# Refining a nanobody against a Fis-like protein

The starting design is a 122-residue nanobody that sits against a largely helical surface of its target, a putative Fis-like DNA-binding protein.

Target sequence: MNSTDLPACINAKLEHYFSQLKGEKATGVHKMVMNEGESITLKFVLDKVGQNQSEAARILGMNRGTLKKKIELYKL

Starting nanobody: AVQLQASGGGFVQPGGSLRLSCAASGFRPSLYNMNWFRQAPGKEREFVSEIGAFFDTTYYADSVKGRFTISRDNSKNTVYLQMNSLRAEDTATYYCAKGAPGGSRGGEYDYWGQGTQVTVSS

Folding the sequences together gives this model.
């Protein structure tokens, strides 16, 4: 796997998003990017700790109750 | 007008494969989370798979992991569900759904297509 520059990747995907609008209004971009990025992070850590939510919460620096709600929201 | 046309269902023997298509019109599916759900007679609608709007991250229900693959082709405004190693339990009407504008992963769905029937029987 090449070492892709994360800032460049995010910028490229944003440029693509805006190029595809063609009359639709841009909306919810912060939520779209941050929630998908968060779900990737949570899934990675949960897999790393064998689905141990208490351990995942400590690693993520996140309240266990909050982690549980996000697991349900993101269908992890 | 927003429309989602699901197709590609049919009859298949256990162990077989099918590829479902969801053609979108009236919006660009690359801008939204796109989903597959299924519903068997007498049962509640069940999440099958999602592809995320920004990173194209894929998610699957545990019952289909390793057997089903969601993808999208933005040049054709179409989302696909490749279903391999089909089982009798996969028999259902399969629906595609559009996530709400600016929607979160796993959030509200604001439009549903007509379903396509998948029947897995020996």

Residues are numbered sequentially along each chain, not by an antibody scheme. All structures and binding outcomes here are computed predictions, not measurements.

The binder's CDR2 loop forms the centre of the interface. Its F54 and F55 rest on a patch made by target K13, L14, M32, V33 and I40, while its backbone hydrogen-bonds to target E36. On one side, CDR1 meets the target between Y17 and E24. On the other, CDR3 reaches target N35, Y74 and K75.

## 1. R28T and G106I

Should we expect R28T with G106I to boost binding? Yes, a boost is predicted, and both mutations carry forward.

In CDR1, threonine gives up the arginine's hydrogen bonds to target Q20 and E24, but removes a positive charge beside target K22. In CDR3, isoleucine lies against target Y74 and K75, where glycine had little to offer. Less repulsion and better packing are both plausible causes, and this trial cannot separate them.

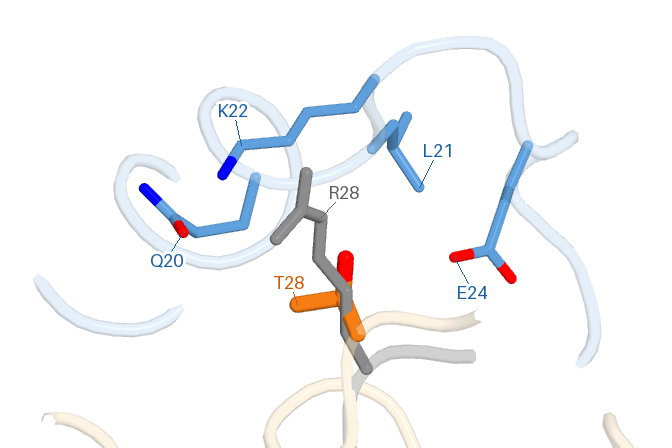
R28T near target Q20, L21, K22 and E24, with the old side chain gray, the new one orange and target residues blue. Only one of the repeated predictions is pictured each time, with dashes for its possible hydrogen bonds; the description keeps to bonds found in a majority of the models.

## 2. R105P

Is R105P likely to hurt the interaction? No, predicted binding stays about the same, and the mutation is not kept.

The CDR3 arginine leans on target L73, which proline only grazes. That contact seems dispensable in this design.

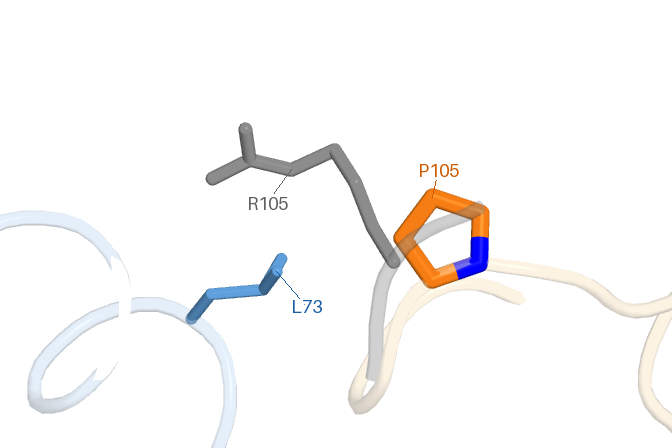
R105P beside target L73.

## 3. F27N and A53N

What do F27N and A53N do to binding? They are predicted to impair it, so both are dropped.

Binder position 27 skims target E24 with either side chain. In CDR2, N53 touches target M32 but loses the alanine's backbone hydrogen bond to target E36, and binder I106 slips off target Y74. Either polar substitution could be unsettling its loop.

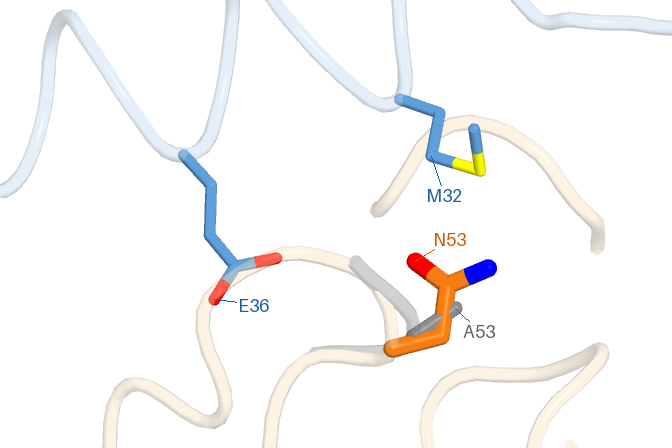
A53N with target M32 and E36.

## 4. I106P

Would swapping in I106P be an upgrade? No, the prediction is more of a wash, and isoleucine stays.

Proline keeps the contact with target Y74 and loses the one with K75. A compact nonpolar ring can apparently stand in at this CDR3 position.

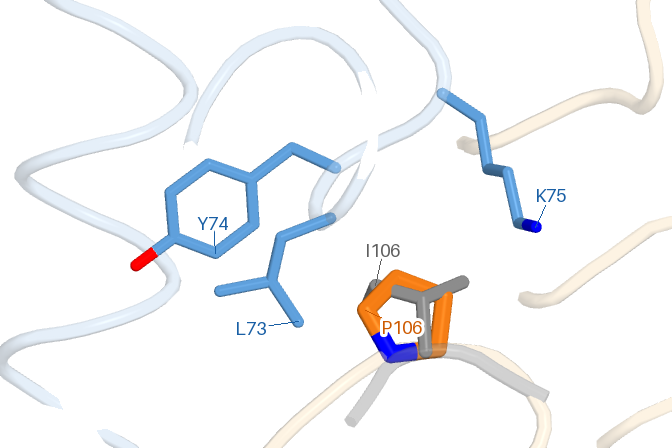
I106P with target L73, Y74 and K75.

## 5. G52S

Should we expect G52S to strengthen binding? No, expect a decline, so glycine remains.

Serine adds a hydrogen bond to target E36, which glycine hardly reaches. However, neighbouring binder A53 loses its backbone bond to that glutamate, and binder F55 leaves target I10. Even a small side chain may disturb the way CDR2 cradles E36.

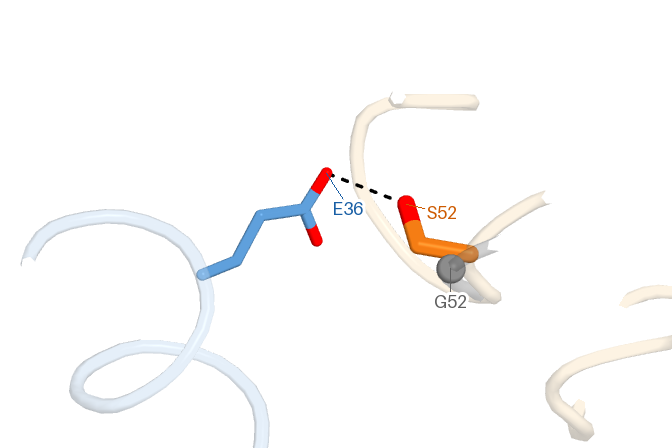
G52S beside target E36.

## 6. D56I

Is D56I likely to hurt the interaction? Yes, predicted binding falls sharply, and the mutation is discarded.

The aspartate only brushes target E36, while isoleucine gains a backbone hydrogen bond to it. Yet binder A53 loses its own bond to E36, and binder F55 shifts from target I10 and V33 to I40. The aspartate may support a CDR2 shape that a branched, greasy residue distorts.

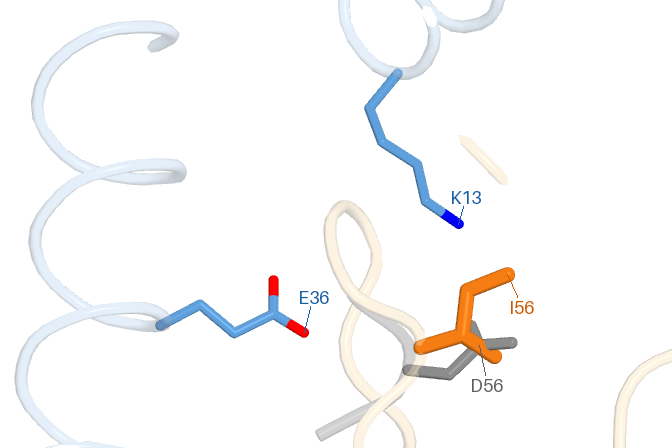
D56I with target K13 and E36.

## 7. F55V

What does F55V do to binding? It leaves predicted binding essentially unchanged, and phenylalanine is retained.

Valine no longer reaches target I10 or V33, but keeps the contact with target K13 and the backbone hydrogen bond to E36. The full aromatic ring appears optional here.

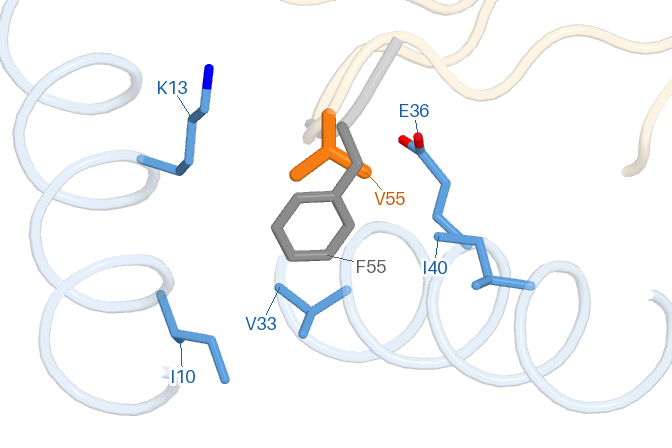
F55V among target I10, K13, V33, E36 and I40.

## 8. S104Y

Would S104Y be an upgrade? Yes, it is a predicted upgrade and joins the best design so far.

The CDR3 serine grazes target N35, and tyrosine finds no stable partner, so local contacts do not explain the gain. The effect may be indirect: in CDR2, A53 now touches target M32, while F54 reaches target I10 and makes a backbone hydrogen bond to K13.

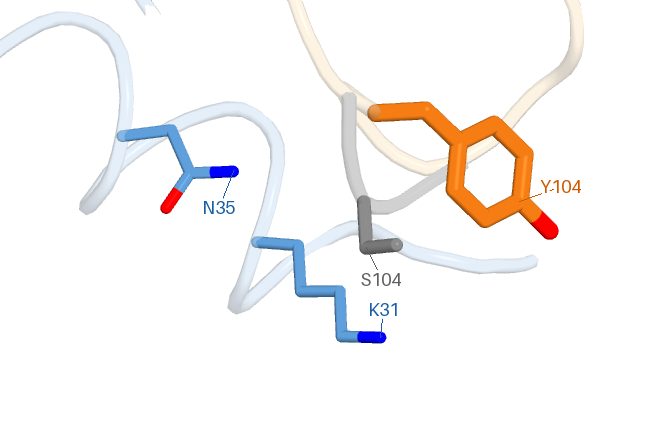
S104Y near target K31 and N35.

## 9. R105P alongside Y104

Should we expect a boost from R105P now that its neighbour is tyrosine? No, a decline is predicted, and arginine stays.

Proline again loses most of the contact with target L73, although binder Y104 gains one with target N35. The same loss was harmless in trial 2, so perhaps proline's rigid backbone suits the loop less well beside tyrosine.

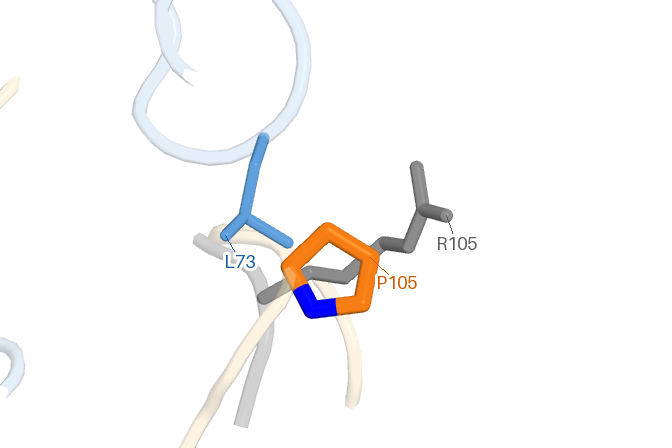
R105P next to target L73.

## 10. Y32L

Is Y32L likely to weaken the interaction? Yes, it is predicted to, and it is set aside.

This CDR1 tyrosine hydrogen-bonds to target E24. Leucine has no polar group to offer the carboxylate and makes no lasting target contact, which probably accounts for the decline.

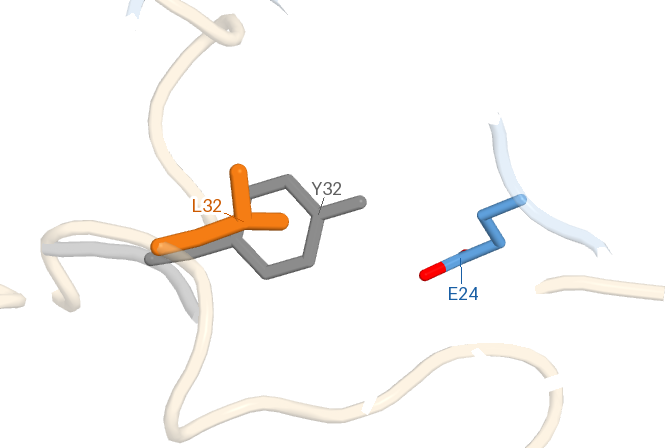
Y32L beside target E24.

## 11. G102I and I106A

What do G102I and I106A do to binding? They impair it severely in the prediction, and neither is kept.

Binder I102 merely skims target K31, and neighbouring P101 leaves target T27. Alanine at 106 loses the packing against target Y74 and K75 and a backbone hydrogen bond with L73. Added bulk at one CDR3 site and lost bulk at the other could both contribute.

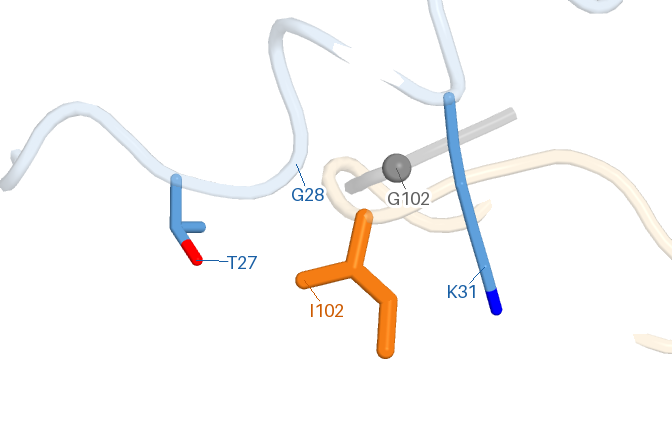
G102I near target T27, G28 and K31.

## 12. F55L

Would swapping in F55L be an upgrade? No, the computed result is about even, so F55 stays.

Leucine trades contacts with target I10 and I40 for one with K13, preserving the backbone bond to target E36. As with valine, a smaller hydrophobic side chain seems sufficient.

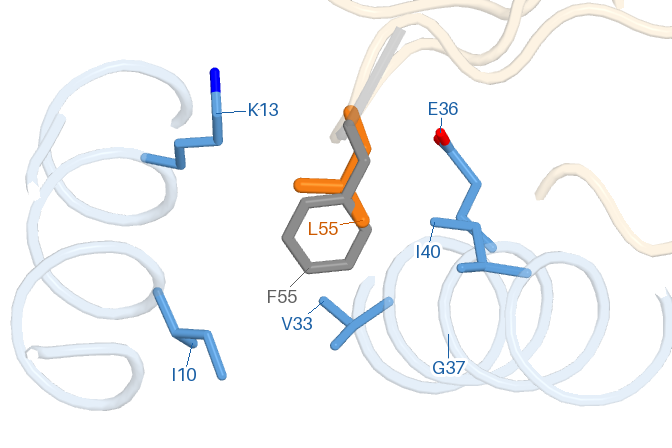
F55L among target I10, K13, V33, E36, G37 and I40.

## 13. G103A and I106G

Should we expect G103A with I106G to boost binding? No, expect a steep decline, and both are dropped.

Binder position 103 loses its backbone hydrogen bond to target N35. Glycine at 106 gives up the bond with target L73 and the packing against Y74 and K75. The latter losses echo trial 11, though a paired change cannot establish the cause.

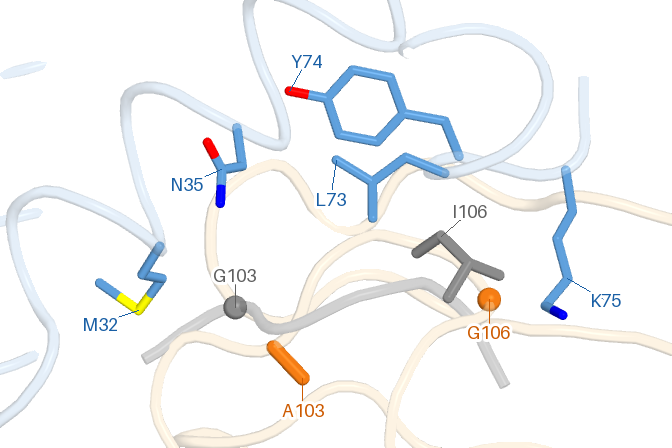
I106G and G103A with target M32, N35, L73, Y74 and K75.

## 14. I106G

Is I106G alone likely to hurt? Yes, predicted binding is far worse, and isoleucine remains.

The hold on target L73, Y74 and K75 again all but disappears, and binder R105 also leaves L73. Removing this side chain is enough for a large drop, probably because it covers the target's tyrosine ring and the hydrocarbon stem of its lysine.

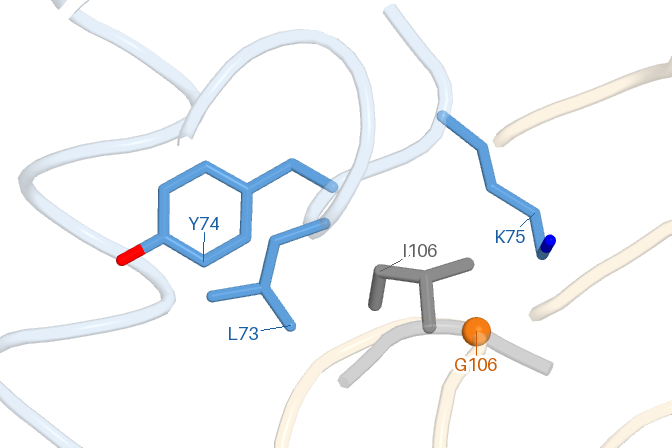
I106G with target L73, Y74 and K75.

## 15. Y104L

What does Y104L do to binding? Modelled binding is about unchanged, and tyrosine is kept.

Leucine settles against target K31, whereas tyrosine has no steady contact, but CDR2 loses contacts with target I10, K13 and I40. These shifts may cancel out.

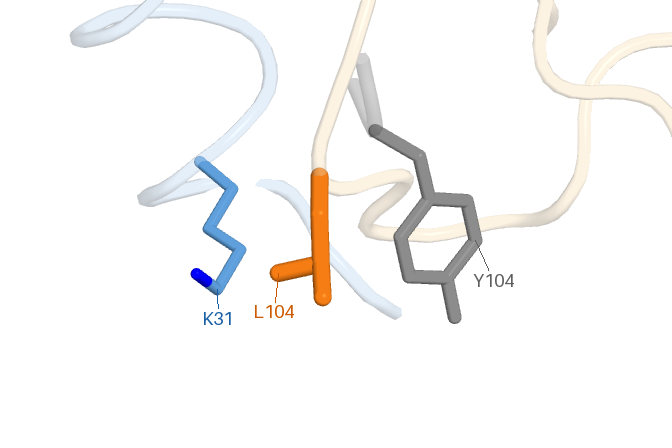
Y104L beside target K31.

## 16. G103T

Would G103T be an upgrade? Yes, an upgrade is predicted, making this the best design so far.

Threonine loses the glycine's backbone hydrogen bond to target N35 and only brushes K31 and N35. Its neighbour Y104, however, now lies against target G28 and M32. Threonine may help by restricting a flexible loop so that the tyrosine faces the target.

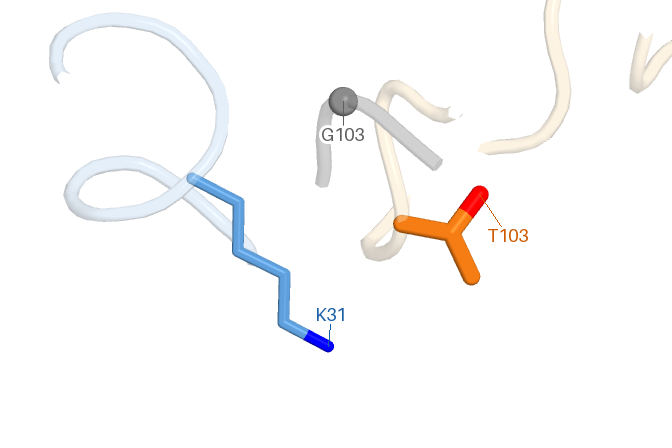
G103T near target K31, with the old binder laid onto the new pose.

## 17. S30D and Y104L

Should we expect S30D with Y104L to boost binding? No, expect a large decline, so neither carries forward.

In CDR1, aspartate turns a glancing contact with target H16 into a hydrogen bond. In CDR3, leucine touches target K31 but gives up the tyrosine's packing against G28 and M32 and its backbone bond to N35. Y104L was neutral in trial 15, when tyrosine had no steady contact to lose. It may cost more now, but S30D could also be responsible.

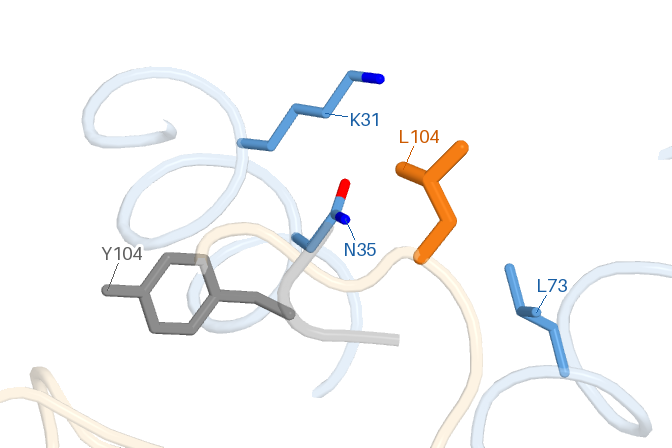
Y104L with target K31, N35 and L73, with the old binder laid onto the new pose.

## What this target wants

The best design overall comes from trial 16 and carries R28T, G103T, S104Y and G106I. Its predicted binding is far better than the starting design's, with moderate confidence in the modelled interface.

Final nanobody: AVQLQASGGGFVQPGGSLRLSCAASGFTPSLYNMNWFRQAPGKEREFVSEIGAFFDTTYYADSVKGRFTISRDNSKNTVYLQMNSLRAEDTATYYCAKGAPGTYRIGEYDYWGQGTQVTVSS

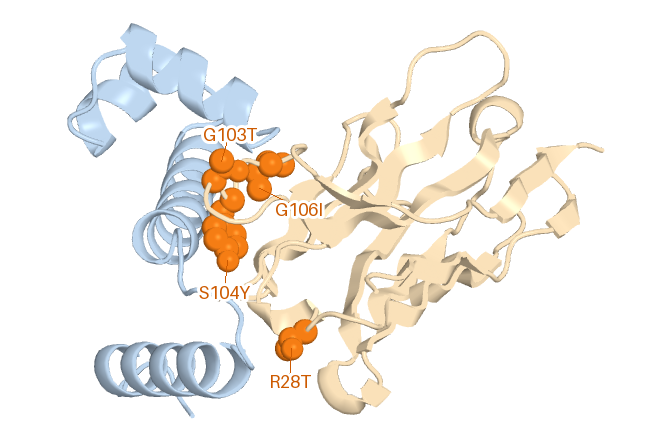
The final complex, with the target pale blue, the binder pale orange and side chains that differ from the start as orange spheres.

The predictions favor a CDR2 that wraps its backbone around target E36, with G52, A53 and D56 left in place. Binder F54 covers the adjacent hydrophobic patch, though it was never varied, and position 55 accepts phenylalanine, leucine or valine. In CDR1, they favor Y32 as a hydrogen-bond donor to target E24.

In CDR3, they favor a substantial nonpolar residue at 106, isoleucine or proline, against target Y74. Threonine at 103 and tyrosine at 104 work well together, with the ring over target G28 and M32.

The changes to avoid, on these predictions, are stripping binder position 106 to glycine, placing proline at 105 beside Y104, replacing Y32 with leucine, and adding a hydrogen bond to target E36 at the expense of CDR2's existing fit.